Scientist: The target is a phage DNA packaging protein, or possibly one domain of it: MSMAVTGLITLEEAKAYLRIDGNEEDDLIARLIASSERLCLDTLRKEEPEETAAFKMAVLFSVAYLYEHREDADYHNLLLTLRSLLFGERKEAF

The starting binder is an antibody Fv, numbered sequentially along each chain: VH: EVQLQQSGAELVKPGASVKLSCKASGYTFTYYEMHWVKQRPGRGLEWIGRIDPELGNIKYNLKFKSKATLTVDKPSSTAYMQLSSLTSEDSAVYYCARGDYNPEISFDYWGQGTTLTVSS VL: QAVVTQESALTTSPGETVTLTCRSSTGAITIYHFVNWVQEKPRHLFTGLIGGTSNRLPGVPARFSGSLIGNKAALTITGAQTEDEAIYFCALDIVTTHVFGGGTKLTVL

Structure prediction before any mutation:
């Protein structure tokens, strides 16, 4: 049984998404990838990641949010946003 | 000022059910998960499960999935754990513990524990 | 299922540095994992110390630190004090479940 949920978003992919050139924050970004994959899997109620564009984009969204708000992140709202991204909220037109 | 106040000790017979409570105060109840943990002498700690009071998500340790049922009452900021079909193996101290959605934070505040004794 | 192993007991003296370890049966503990450290004092008094492997929780004395050492997670008490005598549990968060170690009884003489 896997001890970590990783491998779908590489450190290089996350750094490219964040537009980060240096290596000074590699450990931070790796932790944010791990946190974001965990949050997305909890939202999906799944033990293993899915290799879908939606899942990968939700993880990257979360990484970017947490990178920008690392000391004042609103994890409750983040979780609600991830639910919306992963399940696609529908609004009925009138 | 965060407090988790658990219900009092229980003495019950084998085969019965019991419902333990954990009343939270000092924070916004729906912004955190509630975890439940079992402690038996010499056996350390066992994670039973968690419940997310906002979204209703529940996750159980597979060992406890048929034993424990987690619920919440949002208006009273109270989490509950029902244990069914009790045996002597269920005699333990049970804790509630608050869990942050941020995985960089974990079991930060704990209840005082509820002692359950299952005796014939 | 994973088994998390800790030293059963350690003894130290006031002012000494002591390191408690936490190992998983399923493999190395890495930067991609989340390890929690919790202190139990008499009368079932539980206090969170470290979250996310290395993050000291608010109000926790600076002498407590968490880290990775080789394939294990570690709790280091730099300058142990007599009030640090307690049982210390690590917990490994593996998404589907949390796995607690057996606990380390730290004696400070």
């Amino acid at each position: 049984m896997s001890m970590a949920v990783t491998g779908l978003i590489t450190l290089e992919e996350a750094k490219a998404y964040l537009r980060i050139d240096g290596n000074e924050e590699d450990d931070l970004i790796a932790r944010l990838i791990a946190s974001s994959e965990r949050l997305c899997l909890d939202t999906l109620r799944k033990e293993e990641p899915e290799e879908t564009a939606a899942f990968k984009m939700a993880v990257l969204f979360s990484v970017a949010y947490l990178y920008e708000h690392r000391e004042d992140a609103d994890y409750h709202n983040l979780l609600l946003t991830l639910r919306s991204l992963l399940f696609g909220e529908r609004k009925e037109a009138f | 000022e965060v407090q988790l106040q658990q219900s009092g000790a229980e003495l019950v017979k084998p085969g019965a059910s019991v419902k333990l409570s954990c009343k939270a105060s000092g924070y916004t109840f729906t912004y955190y998960e509630m975890h439940w943990v079992k402690q038996r002498p010499g056996r350390g700690l066992e994670w039973i499960g968690r419940i997310d009071p906002e979204l209703g998500n529940i996750k159980y340790n597979l060992k406890f999935k048929s034993k424990a049922t987690l619920t919440v009452d949002k208006p009273s900021s109270t989490a509950y754990m029902q244990l069914s079909s009790l045996t002597s193996e269920d005699s333990a101290v049970y804790y509630c513990a608050r869990g942050d959605y941020n995985p960089e934070i974990s079991f930060d505040y704990w209840g005082q524990g509820t002692t359950l004794t299952v005796s014939s | 299922q994973a088994v998390v192993t800790q030293e059963s007991a350690l003894t130290t003296s006031p002012g000494e540095t002591v390191t408690l370890t936490c190992r998983s049966s399923t493999g190395a503990i890495t930067i991609y994992h989340f390890v929690n450290w919790v202190q139990e004092k008499p009368r079932h008094l539980f206090t969170g110390l470290i979250g996310g492997t290395s993050n000291r929780l608010p109000g926790v004395p600076a002498r407590f630190s968490g880290s990775l050492i080789g394939n294990k997670a570690a709790l280091t008490i730099t300058g142990a004090q007599t009030e640090d005598e307690a049982i210390y549990f690590c917990a490994l968060d593996i998404v589907t479940t949390h796995v607690f170690g057996g606990g380390t009884k730290l004696t400070v003489l």

Where does it sit?

Colleague: Mostly against two helices of the target, one carrying Arg31, Arg38 and Asp42, the other Tyr75, His76 and Leu79. It also reaches the N-terminal tail and the loop bearing Arg45 and Glu47. All structures and effects on binding here are computational predictions rather than measurements.

Scientist: The first design combines heavy R50L and N57Y. Arg50 forms a salt bridge with target Asp42 near the like-charged Arg38, and heavy Asn57 hydrogen-bonds to target Arg45. Is predicted binding diminished?

Colleague: Yes, greatly. The variant has no reliable pose, so its contacts are unknown. Losing two polar links may be responsible, but their effects cannot be separated.

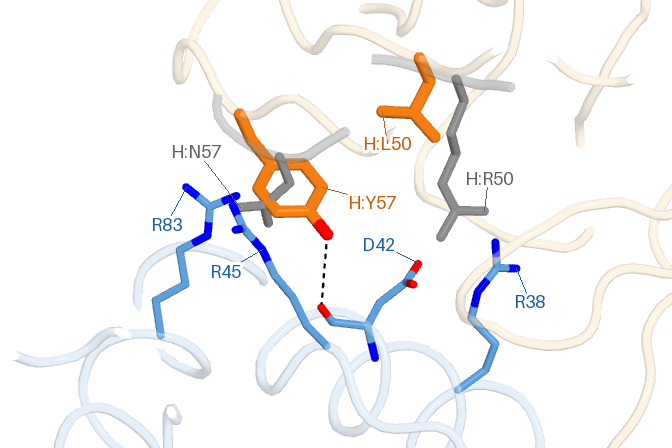
Heavy R50L and N57Y near target Arg38, Asp42, Arg45 and Arg83, with old side chains gray, new ones orange and target residues blue. Throughout, dashed lines are the polar contacts of just the one model drawn; the discussion ignores those that don't recur across predictions.

Scientist: Back on the starting binder, light D93L replaces an aspartate that pairs with target Arg38. Is that neutral for binding?

Colleague: No, it is predicted to be beneficial, and this design becomes the incumbent. Leu93 lies against Arg38, as heavy Arg50 and light Thr96 now do, although three hydrogen bonds disappear elsewhere. Arginine has a long hydrocarbon stem, and covering it may be worth more here than the salt bridge.

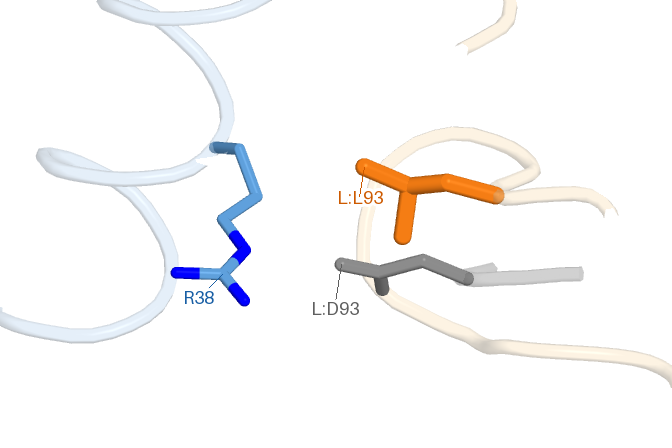
Light D93L beside target Arg38.

Scientist: Light L93G removes that leucine's side chain from target Arg38. Would swapping the incumbent for this variant improve our hit?

Colleague: No, it is a predicted setback. Gly93 makes no lasting contact, and a new hydrogen bond from light His98 to Arg38 apparently cannot replace the packing.

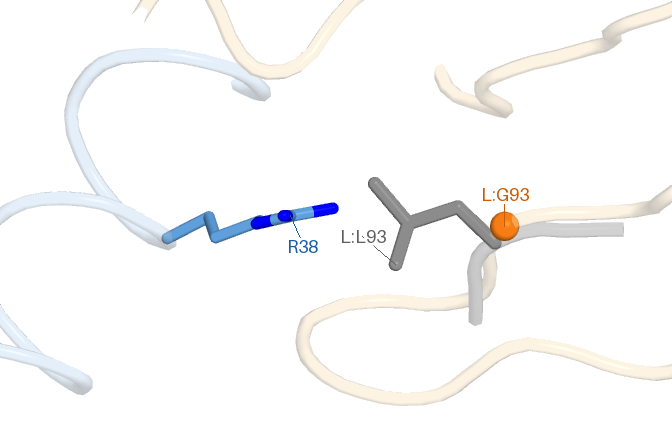
Light L93G beside target Arg38.

Scientist: Take light F34L with L93A. Phe34 rests on target Arg31, Ala34 and Ser35, and light Leu93 on Arg38. Should this bind worse than the incumbent?

Colleague: Yes, it is expected to bind far worse. Light Leu34 keeps target Arg31 and Ala34 but loses Ser35, while light Ala93 leaves Arg38 and only grazes target Met3. Alanine may be too short, like glycine, though either replacement could contribute.

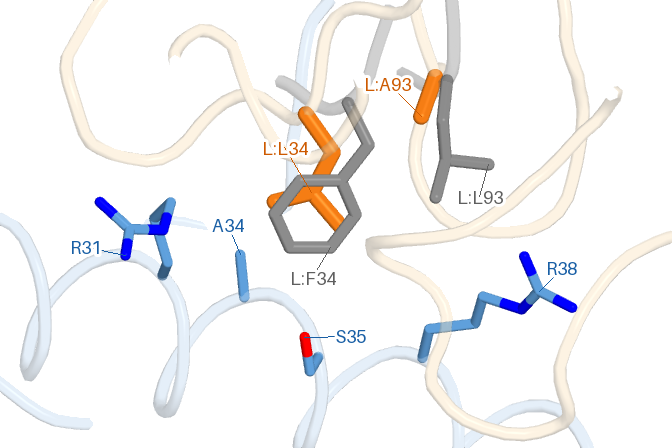
Light F34L and L93A with target Arg31, Ala34, Ser35 and Arg38.

Scientist: In the incumbent, heavy Lys59 forms a salt bridge with target Glu47. Is binding diminished in the K59I variant?

Colleague: Yes, sharply, in the prediction. Ile59 touches target Asp42 and Arg45 instead. A nonpolar side chain cannot balance the charges around this loop, which probably explains the loss.

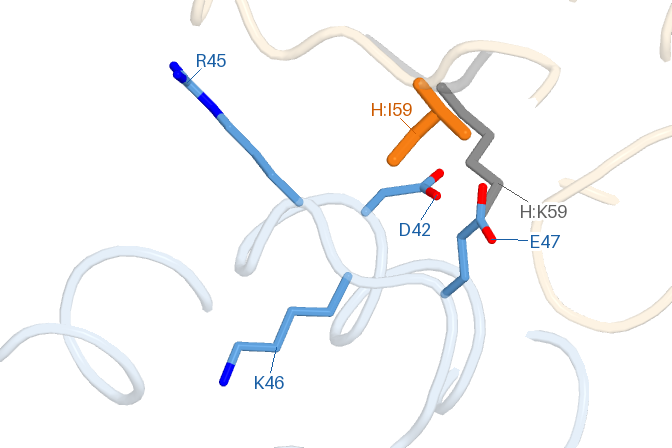
Heavy K59I with target Asp42, Arg45, Lys46 and Glu47.

Scientist: Consider heavy Y31N with light F34Y. Heavy Tyr31 currently has no stable contact, while light Phe34 meets target Arg31, Ala34 and Ser35. Is the pair neutral?

Colleague: No, it is computed to be highly detrimental, and no dependable pose emerges. The added hydroxyl might crowd the helix, but there are no contacts to show which replacement matters.

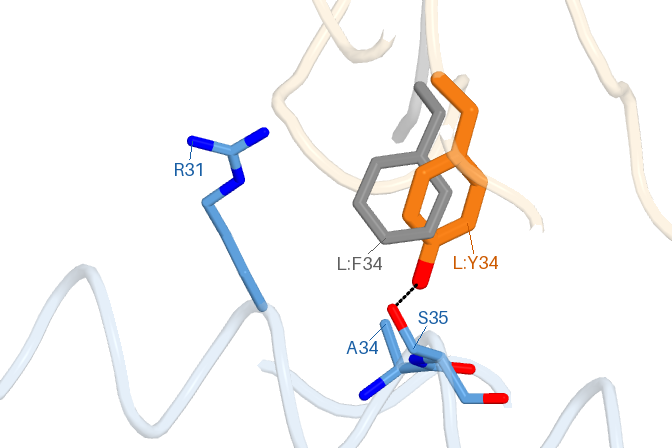
Light F34Y with target Arg31, Ala34 and Ser35.

Scientist: Light L93P and V95A replace residues lying against target Arg38 and Val5, respectively. Would adopting them improve our hit?

Colleague: No, a large setback is predicted. Pro93 holds no contact and Ala95 only brushes target Glu47. Heavy Arg50 and light Thr96 also stop packing against Arg38. Those losses, perhaps with a proline-distorted loop, seem to outweigh new contacts made by heavy CDR2.

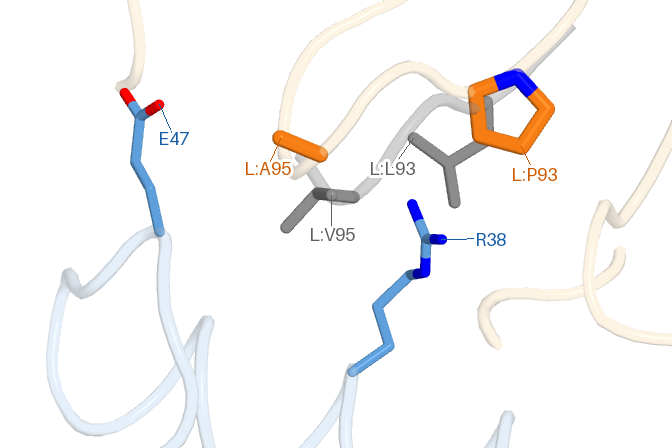
Light L93P and V95A with target Arg38 and Glu47, the old binder laid onto the new pose.

Scientist: Heavy Gly56 hydrogen-bonds through its backbone to target Arg45. Should G56N bind worse than the incumbent?

Colleague: No, predicted binding is about the same, so the incumbent stays. Asn56 keeps that bond, which presumably depends little on the side chain.

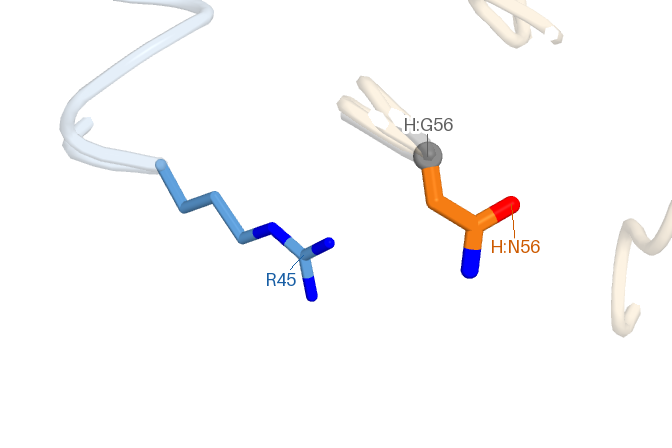
Heavy G56N beside target Arg45.

Scientist: Now light A28P with F34L. Ala28 has no regular partner, and Phe34 sits on target Arg31, Ala34 and Ser35. Is binding diminished?

Colleague: No, it is predicted to be enhanced, and both replacements join D93L in the incumbent. Leu34 keeps all three contacts, and Pro28 makes no steady ones. Light Tyr32 gains target Ile33 and Ala34, while target His76 gains heavy Tyr101 but loses its hydrogen bond to heavy Glu54. Proline may stiffen the loop, or leucine may fit better; neither can be credited alone. This does suggest that L93A is the liability in the earlier pairing with F34L.

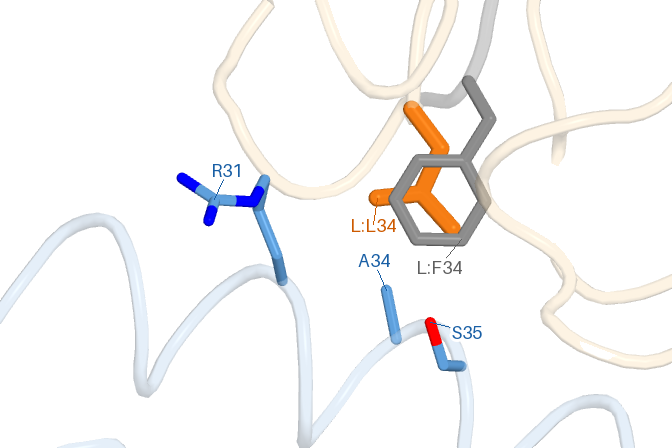
Light F34L with target Arg31, Ala34 and Ser35.

Scientist: Light Tyr32 now spans the target's tail at Ser2, Met3 and Val5 and its helix at Ala30, Ile33 and Ala34. Is Y32V neutral?

Colleague: No, it is modelled as detrimental. Val32 loses Ser2 and Ile33, and two heavy-chain contacts with target His76 go too. Valine is probably too small to cover this junction.

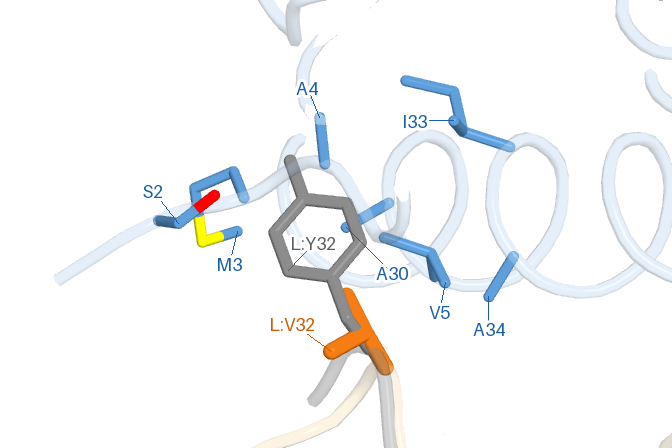
Light Y32V with target Ser2, Met3, Val5, Ala30, Ile33 and Ala34.

Scientist: Another design joins heavy Y31F and light Y32N. In the incumbent, heavy Tyr31 touches target His76, and light Tyr32 bridges tail and helix. Would switching be an improvement?

Colleague: No, it is a major predicted setback, with no trustworthy pose. Small, polar asparagine plausibly suits that largely nonpolar patch poorly, although the heavy replacement may share the blame.

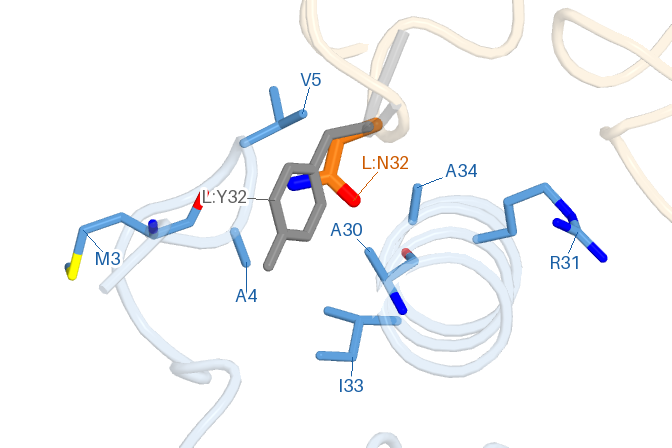
Light Y32N laid onto the earlier design's pose, with target Met3, Val5, Ala30, Ile33 and Ala34.

Scientist: Light Y32W puts a larger ring at the same junction of tail and helix. Should it bind worse than the incumbent?

Colleague: Yes, worse, by the prediction. Trp32 keeps target Val5, Ala30 and Ile33 and adds Ala4, but loses Ser2, Met3 and Ala34. With both smaller and larger residues falling short, shape seems to matter more than bulk.

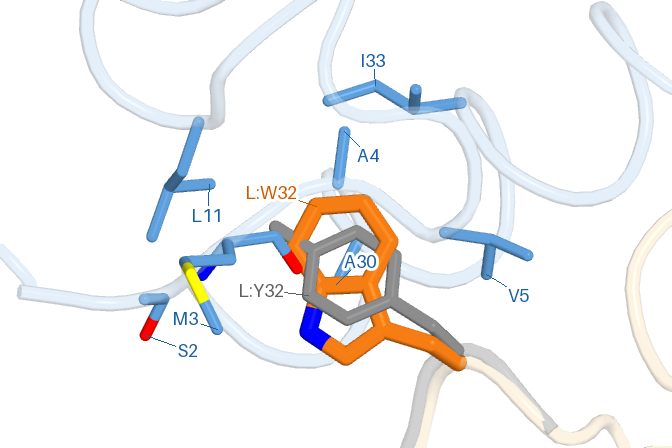
Light Y32W with target Ser2, Met3, Ala4, Val5, Ala30 and Ile33.

Scientist: Light Leu34 lies against target Arg31, Ala34 and Ser35. Is binding diminished with L34T?

Colleague: Yes, computed binding falls. Thr34 maintains none of those contacts, probably because it is too short to reach the helix as leucine and phenylalanine do.

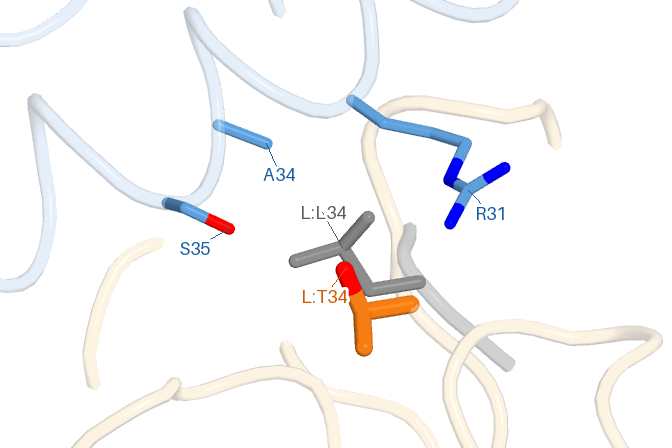
Light L34T with target Arg31, Ala34 and Ser35.

Scientist: Heavy Asp52 only skims target Leu79. Is D52S a neutral change?

Colleague: No, it is predicted to be beneficial, giving a new incumbent. Ser52 has no persistent contact itself. Nearby, heavy Glu54 gains a hydrogen bond to target His76 and the heavy Gly56 backbone gains one to target Arg45, while two heavy tyrosines leave His76. Removing a charge may let the loop settle, but that is only an indirect explanation.

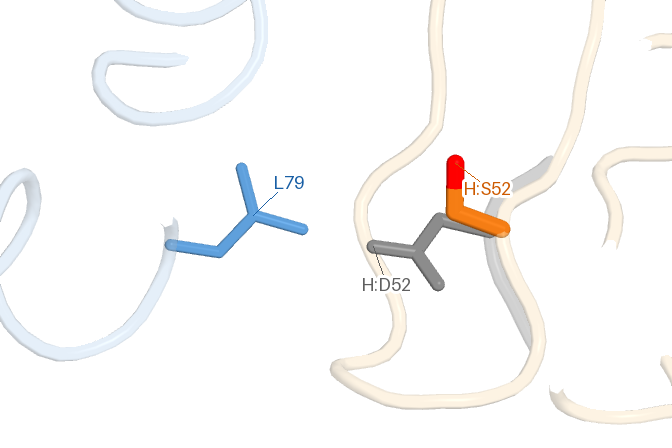
Heavy D52S beside target Leu79.

Scientist: Heavy Glu33 forms a salt bridge with target Arg38, close to the like-charged Asp42. Would moving to E33D improve our hit?

Colleague: No, a large setback is expected. Asp33 loses the bridge, and heavy Arg50 no longer packs against Arg38. The charge is unchanged, so the likely problem is a side chain one methylene too short.

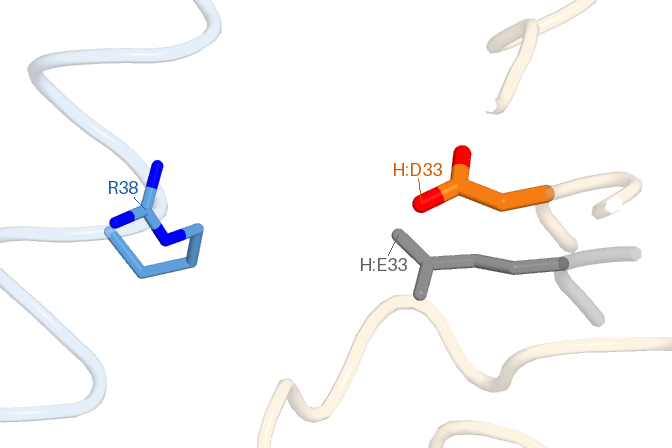
Heavy E33D beside target Arg38.

Scientist: Heavy L55F comes with heavy Y101K. The leucine covers target Leu79 and Leu80, and the tyrosine covers target Tyr75 and Leu79. Should this bind worse than the incumbent?

Colleague: Yes, far worse in the prediction, and the pose moves. Phe55 keeps only Leu79, and Lys101 only Tyr75. A bulky ring or a new charge could each disturb this hydrophobic patch, so the cause remains open.

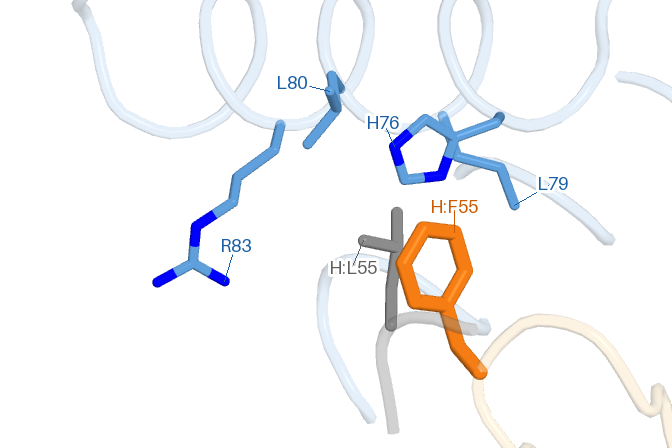
Heavy L55F with target His76, Leu79, Leu80 and Arg83.

Scientist: Which design is best overall?

Colleague: The one carrying light A28P, F34L and D93L with heavy D52S. It is predicted to bind far better than the start, with a confidently modelled interface: VH: EVQLQQSGAELVKPGASVKLSCKASGYTFTYYEMHWVKQRPGRGLEWIGRISPELGNIKYNLKFKSKATLTVDKPSSTAYMQLSSLTSEDSAVYYCARGDYNPEISFDYWGQGTTLTVSS VL: QAVVTQESALTTSPGETVTLTCRSSTGPITIYHLVNWVQEKPRHLFTGLIGGTSNRLPGVPARFSGSLIGNKAALTITGAQTEDEAIYFCALLIVTTHVFGGGTKLTVL

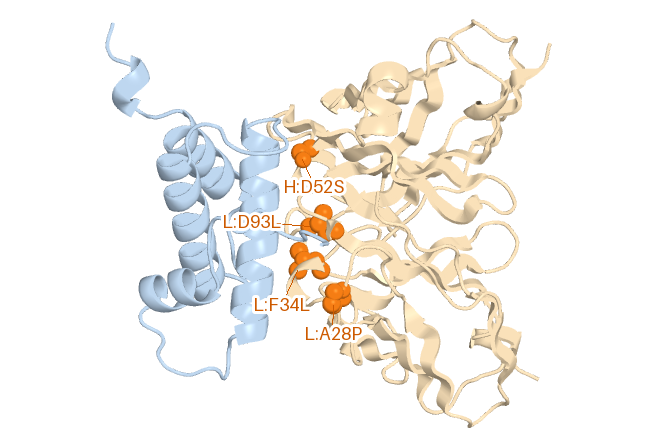
The final complex, with the target pale blue, the binder pale orange and side chains that differ from the start as orange spheres.

Scientist: What does this target want from a binder?

Colleague: The predictions favor surrounding target Arg38 with both charge and packing: a glutamate at heavy 33 and a leucine at light 93. They favor positive partners for target Asp42 and Glu47, supplied by heavy Arg50 and Lys59, with clearer evidence for the lysine.

Nonpolar surfaces call for matched shapes: tyrosine at light 32 between tail and helix, and leucine at light 34, accompanied by Pro28. Heavy Leu55 and Tyr101 cover the patch around target Leu79, and serine is preferred to aspartate at heavy 52.

The predictions argue against shortening heavy Glu33, light Leu34 or light Leu93, making heavy 59 nonpolar, or exchanging light Tyr32 for something smaller or bulkier.